# Redesigning a nanobody against a Paenibacillus DUF2564 protein

The target was a DUF2564 family protein from Paenibacillus, or possibly one domain of it.

Target sequence: MTKGEQHQESIKHAEEHAESAIMAAQRAEAMLHDALITSDPQQLRAAQARVTQTQHDIVEARKHMVEFSTMEPFEQQLSSKSEDLHKASVDMVIAKDKSKLPKQVR

Starting nanobody: EVQLVESGGGLVQAGGSLRLSCAASGSIFSIVETGWYRQAPGKQRVVVASISDDGSTNYSNSVKGRFTISRDNAKNTVYLQMNSLKPEDTAVYYCWLLNDLGLFYWGQGTQVTVSS

This is the structural model for those sequences.
């Protein structure tokens, strides 16, 4: 394998990592949207856990992309998804405060 | 919200030194990594240096031995000491900050111009 082929393979892996994080963010947003509609405390907790994991995935994807500095097509999408997830997390905190997510649901 | 303000840029002769500073304010808890990019006209943005929350540092090969990144956690400020500057170091330098929520912030940048 030539150096050019190794470099292209590394770029491909970083691109796949970024795309996976973007897709995970889309799924987390959908999950949170559904949880906010139902206001179910268990679904809200599951959505928060998913959002937290996805934020971690985005951090790792950004670190991977920084190594190659040539991942500009995904930089805008990752930034947009990071902002969307942050806004969604804020909306979830507001929903929890309004619903007073019950500890007595049994 | 996080705001980053860079300072310390300017015009310097080749072989000279500059020290860049980046002051962070706002909700800056849980920083995973911070550092500097630079972008020269018509070129892609490249990472220059980074420092992680455990204090480990990383440098691009083009600046190793000449640039030193450091930070002062009490002041929420990151520094880039740039020595032995060359004309190819001419660029806009941006500091950046990545938190553990995946949010990535950068400032407006500071111009560094190295004349022959």
């Amino acid at each position: 394998m030539t150096k050019g082929e190794q470099h292209q393979e590394s770029i491909k892996h970083a691109e796949e990592h970024a795309e996976s994080a973007i897709m995970a963010a889309q799924r987390a947003e959908a999950m949170l949207h559904d949880a906010l509609i139902t206001s179910d405390p268990q679904q809200l907790r599951a959505a928060q856990a998913r959002v937290t994991q996805t934020q971690h995935d985005i951090v790792e994807a950004r670190k991977h992309m920084v190594e190659f500095s040539t991942m500009e097509p995904f930089e805008q999408q990752l930034s947009s998804k990071s902002e969307d997830l942050h806004k969604a997390s804020v909306d979830m905190v507001i929903a929890k405060d309004k619903s007073k997510l019950p500890k007595q649901v049994r | 919200e996080v705001q980053l303000v860079e300072s310390g840029g300017g015009l310097v002769q080749a072989g000279g030194s500059l020290r860049l500073s980046c002051a962070a304010s706002g909700s800056i808890f849980s920083i995973v990594e911070t550092g500097w990019y630079r972008q020269a006209p018509g070129k892609q943005r490249v990472v220059v240096a980074s420092i992680s929350d455990d204090g480990s540092t990383n440098y691009s090969n083009s600046v190793k031995g000449r640039f030193t990144i450091s930070r002062d956690n009490a002041k929420n400020t990151v520094y880039l000491q740039m020595n032995s500057l060359k004309p190819e170091d001419t660029a806009v330098y941006y500091c950046w900050l990545l938190n553990d929520l995946g949010l990535f912030y950068w400032g407006q940048g500071t111009q560094v111009t190295v004349s022959s």

The site comprised helical surface from Gln55 to Val66 and from Glu75 to His86, with Ser69, Met71 and Glu72 in the loop between. Numbering runs sequentially along each chain, without an antibody scheme.

All structures and binding effects here were computed, and none was measured. Each variant was built from, and compared with, the best design at that point, called the parent sequence.

## L103V

The binder's Leu103, in CDR3, rested against the target's Ser82, Glu83 and His86. Valine in its place was predicted to weaken binding, and gave no reliable pose. The shorter side chain probably could not reach across that patch.

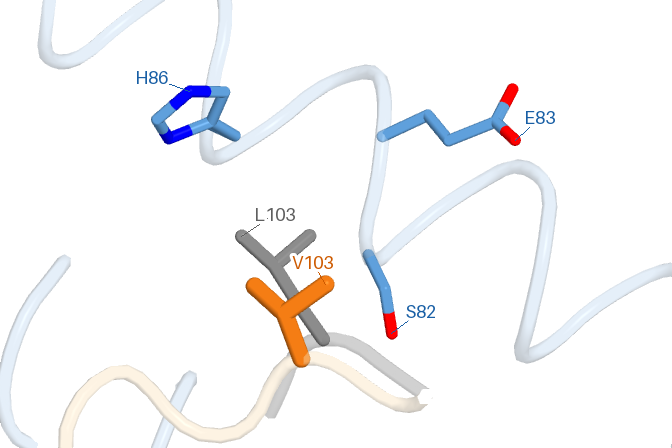
L103V laid onto the parent's pose by Ser82, Glu83 and His86, with the old side chain gray, the new orange and target residues blue. Each close-up shows one of several predicted models, with close polar atoms joined by dashes; the description keeps to bonds found in a majority of the models.

## D100N and L103V

The same valine was paired with a substitution at CDR3's Asp100, which grazed the target's Gln55 and Val59. Predicted binding was reduced, again without a dependable pose. Removing the charge evidently did not make up for shortening Leu103.

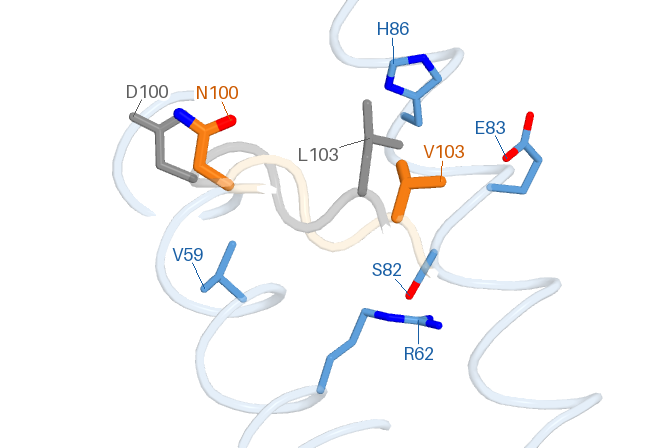
D100N and L103V near target Val59, Ser82 and His86.

## L98G and G102E

In CDR3, Leu98 lay against the target's Val59 and Arg62, while Gly102 hydrogen-bonded through its backbone to target Ser82. This variant came out behind in the prediction, with its placement uncertain. Either losing the leucine's packing or crowding the glycine's position could have been responsible.

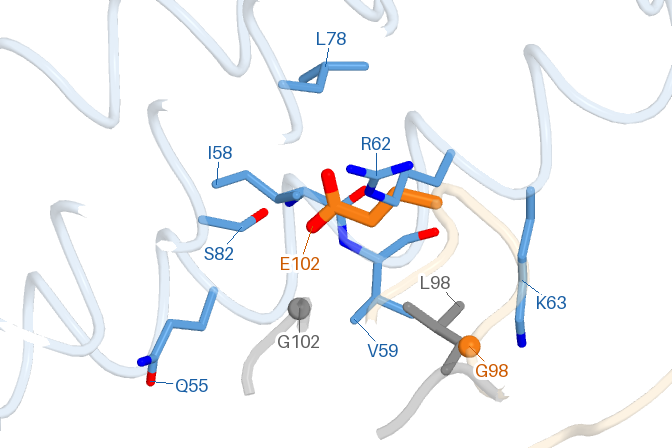
L98G and G102E laid onto the parent's pose by target Val59, Arg62 and Ser82.

## V32I and G102P

CDR1's Val32 only brushed the target's Val59, and Gly102 supplied the backbone bond to target Ser82. The predicted effect was negative, and no convincing pose emerged. Proline restricts the backbone and lacks an amide hydrogen, making it the likelier cause, though it was not tested alone.

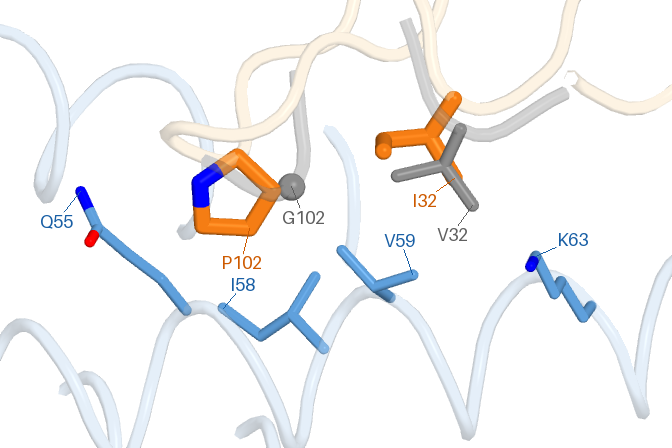
V32I and G102P near target Ile58, Val59 and Lys63.

## L98S

Here only Leu98 changed, at its contact with the target's Val59 and Arg62. Serine was predicted to weaken binding and left the pose unresolved. A small polar group probably could not replace leucine against valine and the hydrocarbon stem of arginine.

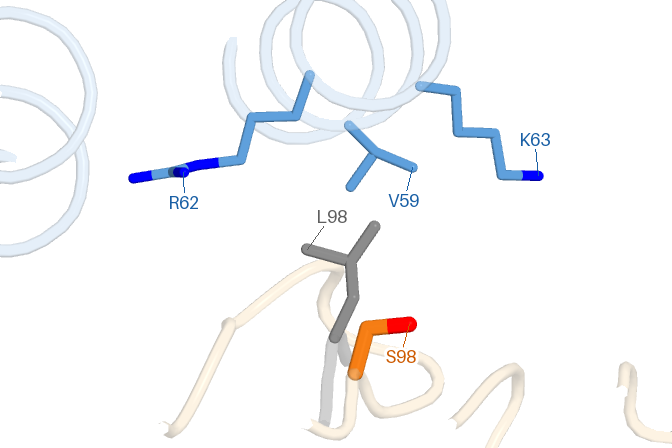
L98S laid onto the parent's pose by target Val59, Arg62 and Lys63.

## E33M

Glu33, in CDR1, made only glancing contact with the target's Lys63. With methionine there, predicted binding improved, and the variant became the parent sequence. Met33 packed against both Lys63 and target Val66. Although glutamate might seem the natural partner for lysine, a flexible nonpolar chain apparently suited the lysine's stem and the nearby valine better.

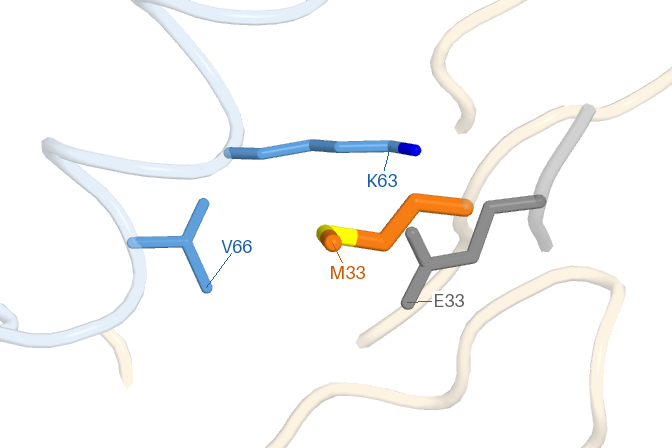
E33M beside target Lys63 and Val66.

## L98P, L103A and F104I

These CDR3 substitutions replaced Leu98 (on target Val59 and Arg62), Leu103 (on target Ser82, Glu83 and His86) and Phe104 (on target Arg62 and Glu75). The variant came out far behind in the prediction and had no reliable pose. Shrinking these side chains together probably removed much of the loop's packing.

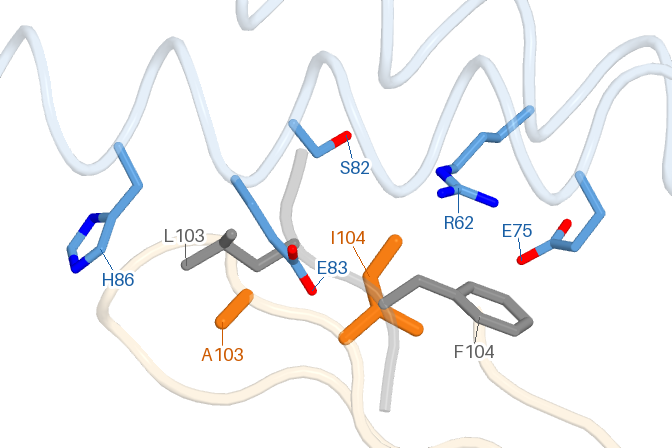
L103A and F104I laid onto the parent's pose by target Arg62, Glu75 and His86.

## N58Y and F104Y

CDR2's Asn58 skimmed the target's Val66 and Glu67, while Phe104 leaned on target Arg62 and Glu75. The predicted effect of tyrosine at both positions was negative. Tyr58 packed on Glu67, Tyr104 kept only Arg62, and the nanobody shifted, moving the contacts of its Gly102 and Leu103 from target Ser82 to Ser89. The new contacts apparently did not compensate for those lost.

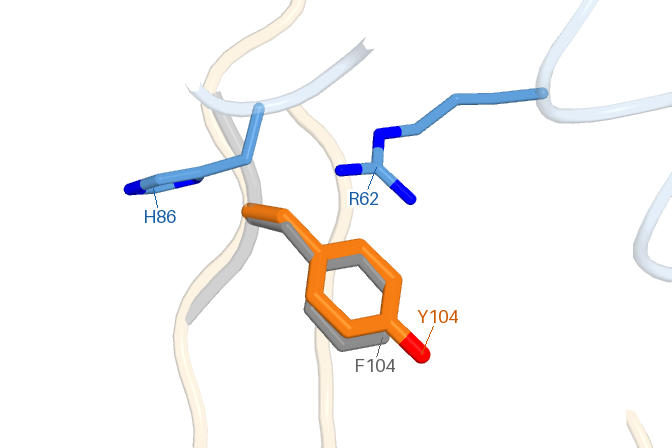
F104Y near target Arg62 and His86, with the old binder laid onto the new pose.

## V32Y, L101N and L103G

In this parent sequence, Val32 packed against the target's Val59 and Lys63, CDR3's Leu101 against target Gln55, and Leu103 against the patch around target His86. Predicted binding was sharply reduced, with no trustworthy pose. Stripping away the Leu103 side chain was a plausible cause, although the other substitutions may have contributed.

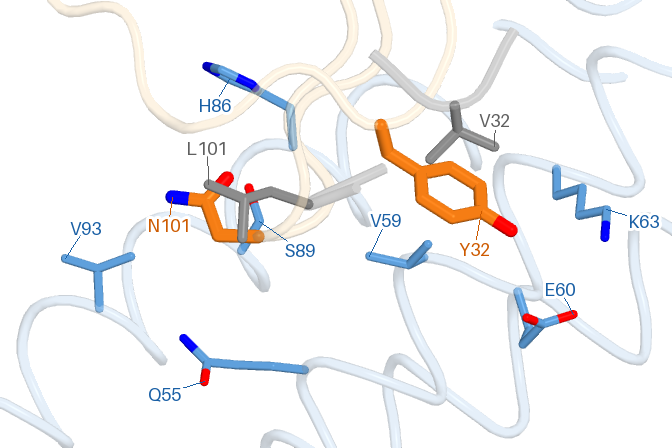
V32Y and L101N near target Gln55, Val59 and Lys63.

## Y59P and F104M

The binder's Tyr59, in CDR2, had no stable target contact, whereas Phe104 touched the target's Arg62 and Glu75. The pair was predicted to strengthen binding and was carried forward. Met104 kept Arg62 and exchanged Glu75 for target Met71, while Leu98 lost its packing on target Val59. Pro59 made no lasting contact, so the nonpolar methionine pairing was the more visible explanation, though an unisolated one.

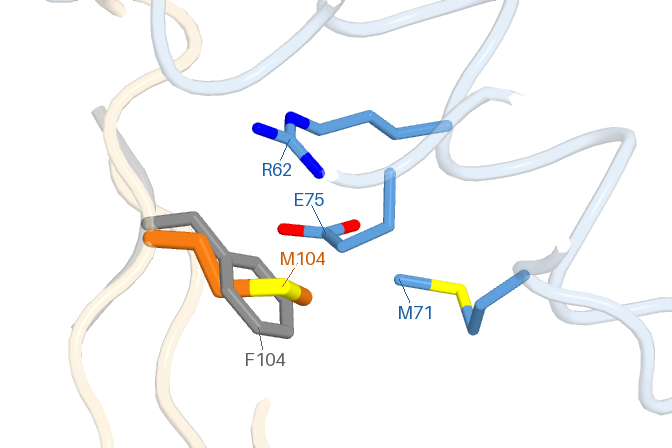
F104M among target Arg62, Met71 and Glu75.

## L103Q and M104L

Leu103 covered the target's Ser82, Glu83 and His86, and Met104 spanned target Arg62 and Met71. The predicted effect was strongly negative. Gln103 made only light contacts, Leu104 lost Met71, and the binder's Met33 and Val47 came away from target Val66 and Ser69, respectively. A new hydrogen bond from binder Tyr37 to the Val66 backbone seemingly could not offset the lost packing.

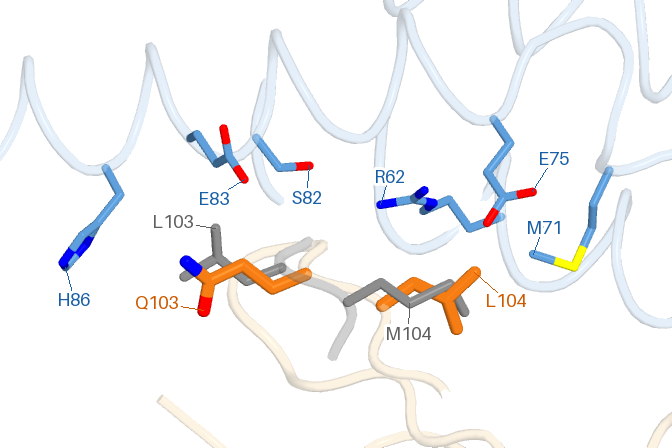
L103Q and M104L near target Arg62, Met71 and His86.

## V32Y, L101Y and G102R

Val32 sat against the target's Val59 and Lys63, and Leu101 grazed target Gln55, Val59 and His86. Gly102 made backbone hydrogen bonds to target Arg62 and Ser82. Predicted binding fell steeply, and the pose was uncertain. The bulkier side chains may have crowded the interface, with the new arginine also bringing like charge near Arg62.

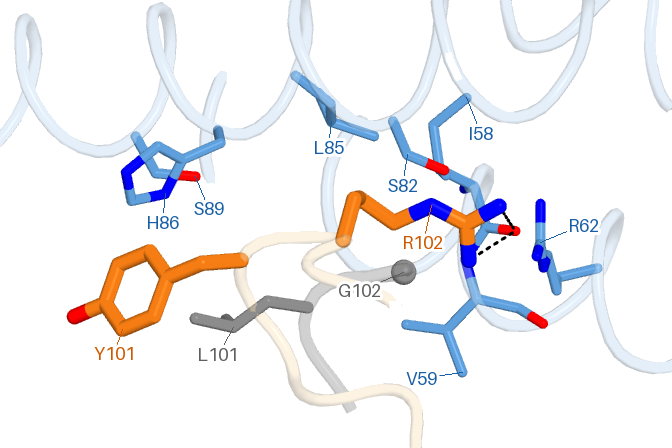
L101Y and G102R near target Val59, Arg62 and Ser82.

## N58Y and L101N

Both old residues made light contacts, Asn58 with the target's Val66 and Glu67, and Leu101 with its Gln55, Val59 and His86. This variant came out behind in the prediction. Tyr58 packed on Glu67, Asn101 reached target Val93, and CDR3 again slid from target Ser82 toward Ser89. Both variants carrying N58Y shifted this way, suggesting that the tyrosine drove the movement.

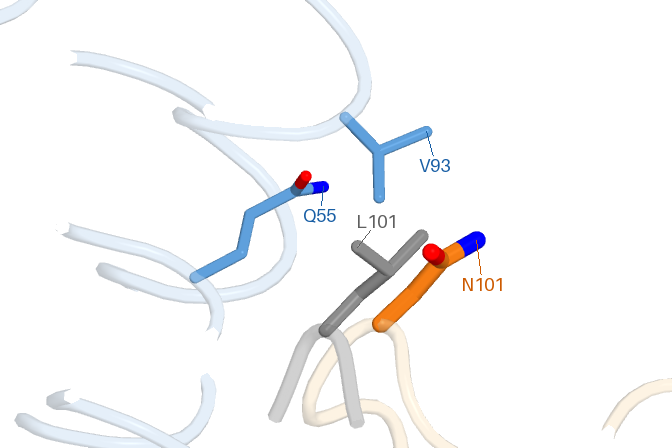
L101N with target Gln55 and Val93, the old binder laid onto the new pose.

## N58H, D100M and L103S

Asn58 lay at the edge of the target's Val66 and Glu67, Asp100 brushed its Val59, and Leu103 packed on its Ser82, Glu83 and His86. Together the substitutions were predicted to weaken binding. His58 found no steady partner, Met100 stayed peripheral, and Ser103 only grazed Ser82. Uncovering that patch was probably the main cost.

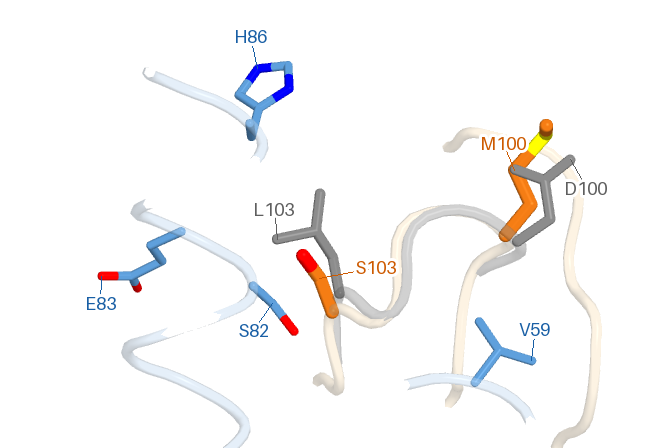
D100M and L103S near target Val59, Ser82 and His86.

## N58D, D100N and L103F

The same positions changed again: the lightly engaged Asn58 and Asp100, and Leu103 on the target's Ser82, Glu83 and His86. The variant came out ahead in the prediction and became the parent sequence. Phe103 held the whole patch, and the binder's framework Val47 gained a backbone hydrogen bond to target Ser69. Asp58 and Asn100 made little or no contact, so the broad aromatic ring plausibly helped, though its share was not isolated.

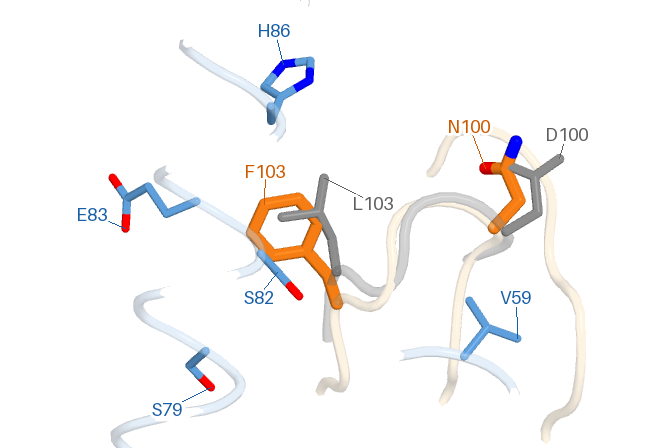
D100N and L103F near target Val59, Ser82, Glu83 and His86.

## N99D, L101R and G102V

In CDR3, Asn99 brushed the target's Val59, Leu101 lightly touched both helical stretches, and Gly102 bonded to target Arg62 and Ser82. The predicted effect was strongly negative. Asp99 had no steady contact, Arg101 made a backbone bond to target His86, and Val102 packed on target Ile58, Val59, Arg62 and Ser89. However, the pose shifted and binder Val47 lost target Val66 and Ser69. Added bulk at position 102 may have levered the framework away.

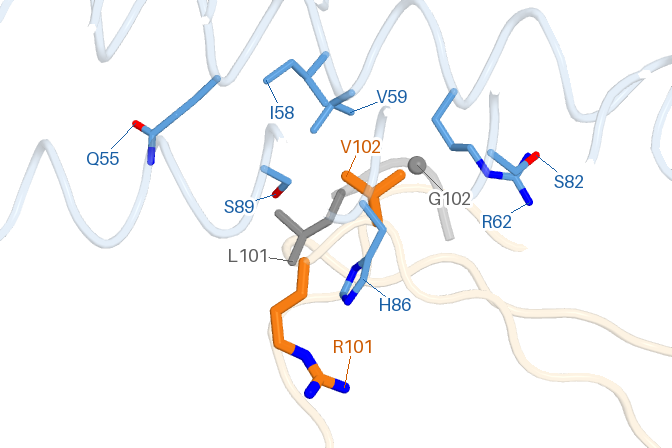
L101R and G102V near target Ile58, Arg62, His86 and Ser89.

## W96A, N99M and F103I

Within CDR3, Trp96 rested on the target's Val66, Asn99 grazed its Val59, and Phe103 covered its Ser82, Glu83 and His86. Predicted binding was greatly reduced, and no dependable pose was found. Losing both aromatic rings probably weakened packing on separate parts of the site.

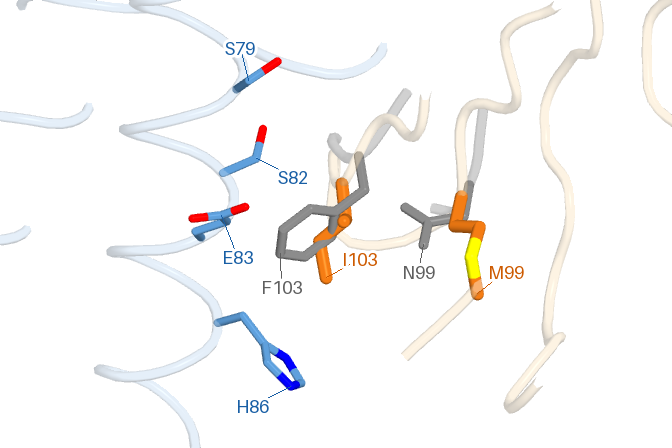
N99M and F103I with target Ser82, Glu83 and His86.

## S30R, P59Y and L98I

The binder's Ser30 (CDR1) and Pro59 had no stable target contacts, while Leu98 packed on the target's Arg62. The predicted effect was positive, and the substitutions were kept, restoring the original Tyr59. Ile98 still packed on Arg62, and neither Arg30 nor Tyr59 engaged the target steadily, so the contacts did not explain the gain.

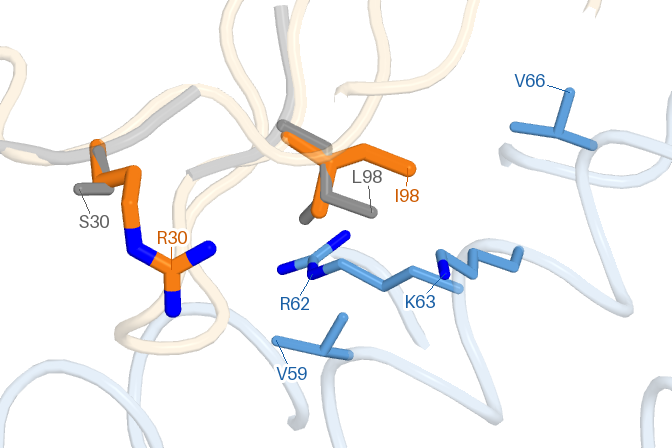
S30R and L98I with target Val59, Arg62 and Lys63.

## The final design

That last variant was the best overall. It carried S30R, E33M, N58D, L98I, D100N, L103F and F104M, had a confidently modelled interface, and came out far ahead of the starting nanobody in the prediction.

Final sequence: EVQLVESGGGLVQAGGSLRLSCAASGSIFRIVMTGWYRQAPGKQRVVVASISDDGSTDYSNSVKGRFTISRDNAKNTVYLQMNSLKPEDTAVYYCWLINNLGFMYWGQGTQVTVSS

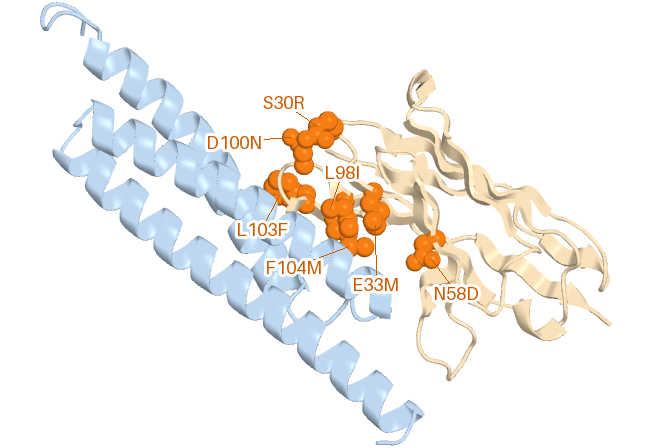
The final complex, with the target pale blue, the binder pale orange and side chains that differ from the start as orange spheres.

## What this target wants from a binder

The predictions favored nonpolar packing, even against charged target residues. In CDR3, that meant leucine or isoleucine at 98 against Arg62, phenylalanine or leucine at 103 against Ser82, Glu83 and His86, and methionine at 104 reaching Met71. They also favored glycine at 102, whose backbone bonded to target Arg62 and Ser82. Every variant replacing it fell behind, though each carried other substitutions.

In CDR1, methionine at 33 was preferred to glutamate against target Lys63, with Val32 beside it on target Val59. The final model also kept binder Trp96 on target Val66, Phe29 and Leu101 on target His86, and Trp106 on target Glu75. The framework held the target's loop, with Val47 on Ser69 and Met71, Tyr37 on Met71, and Arg45 in a salt bridge with Glu72.

The predictions argued against small or polar residues at 98 and 103, tyrosine at 58, and new contacts gained by displacing CDR3 from target Ser82 or the framework from the target's loop.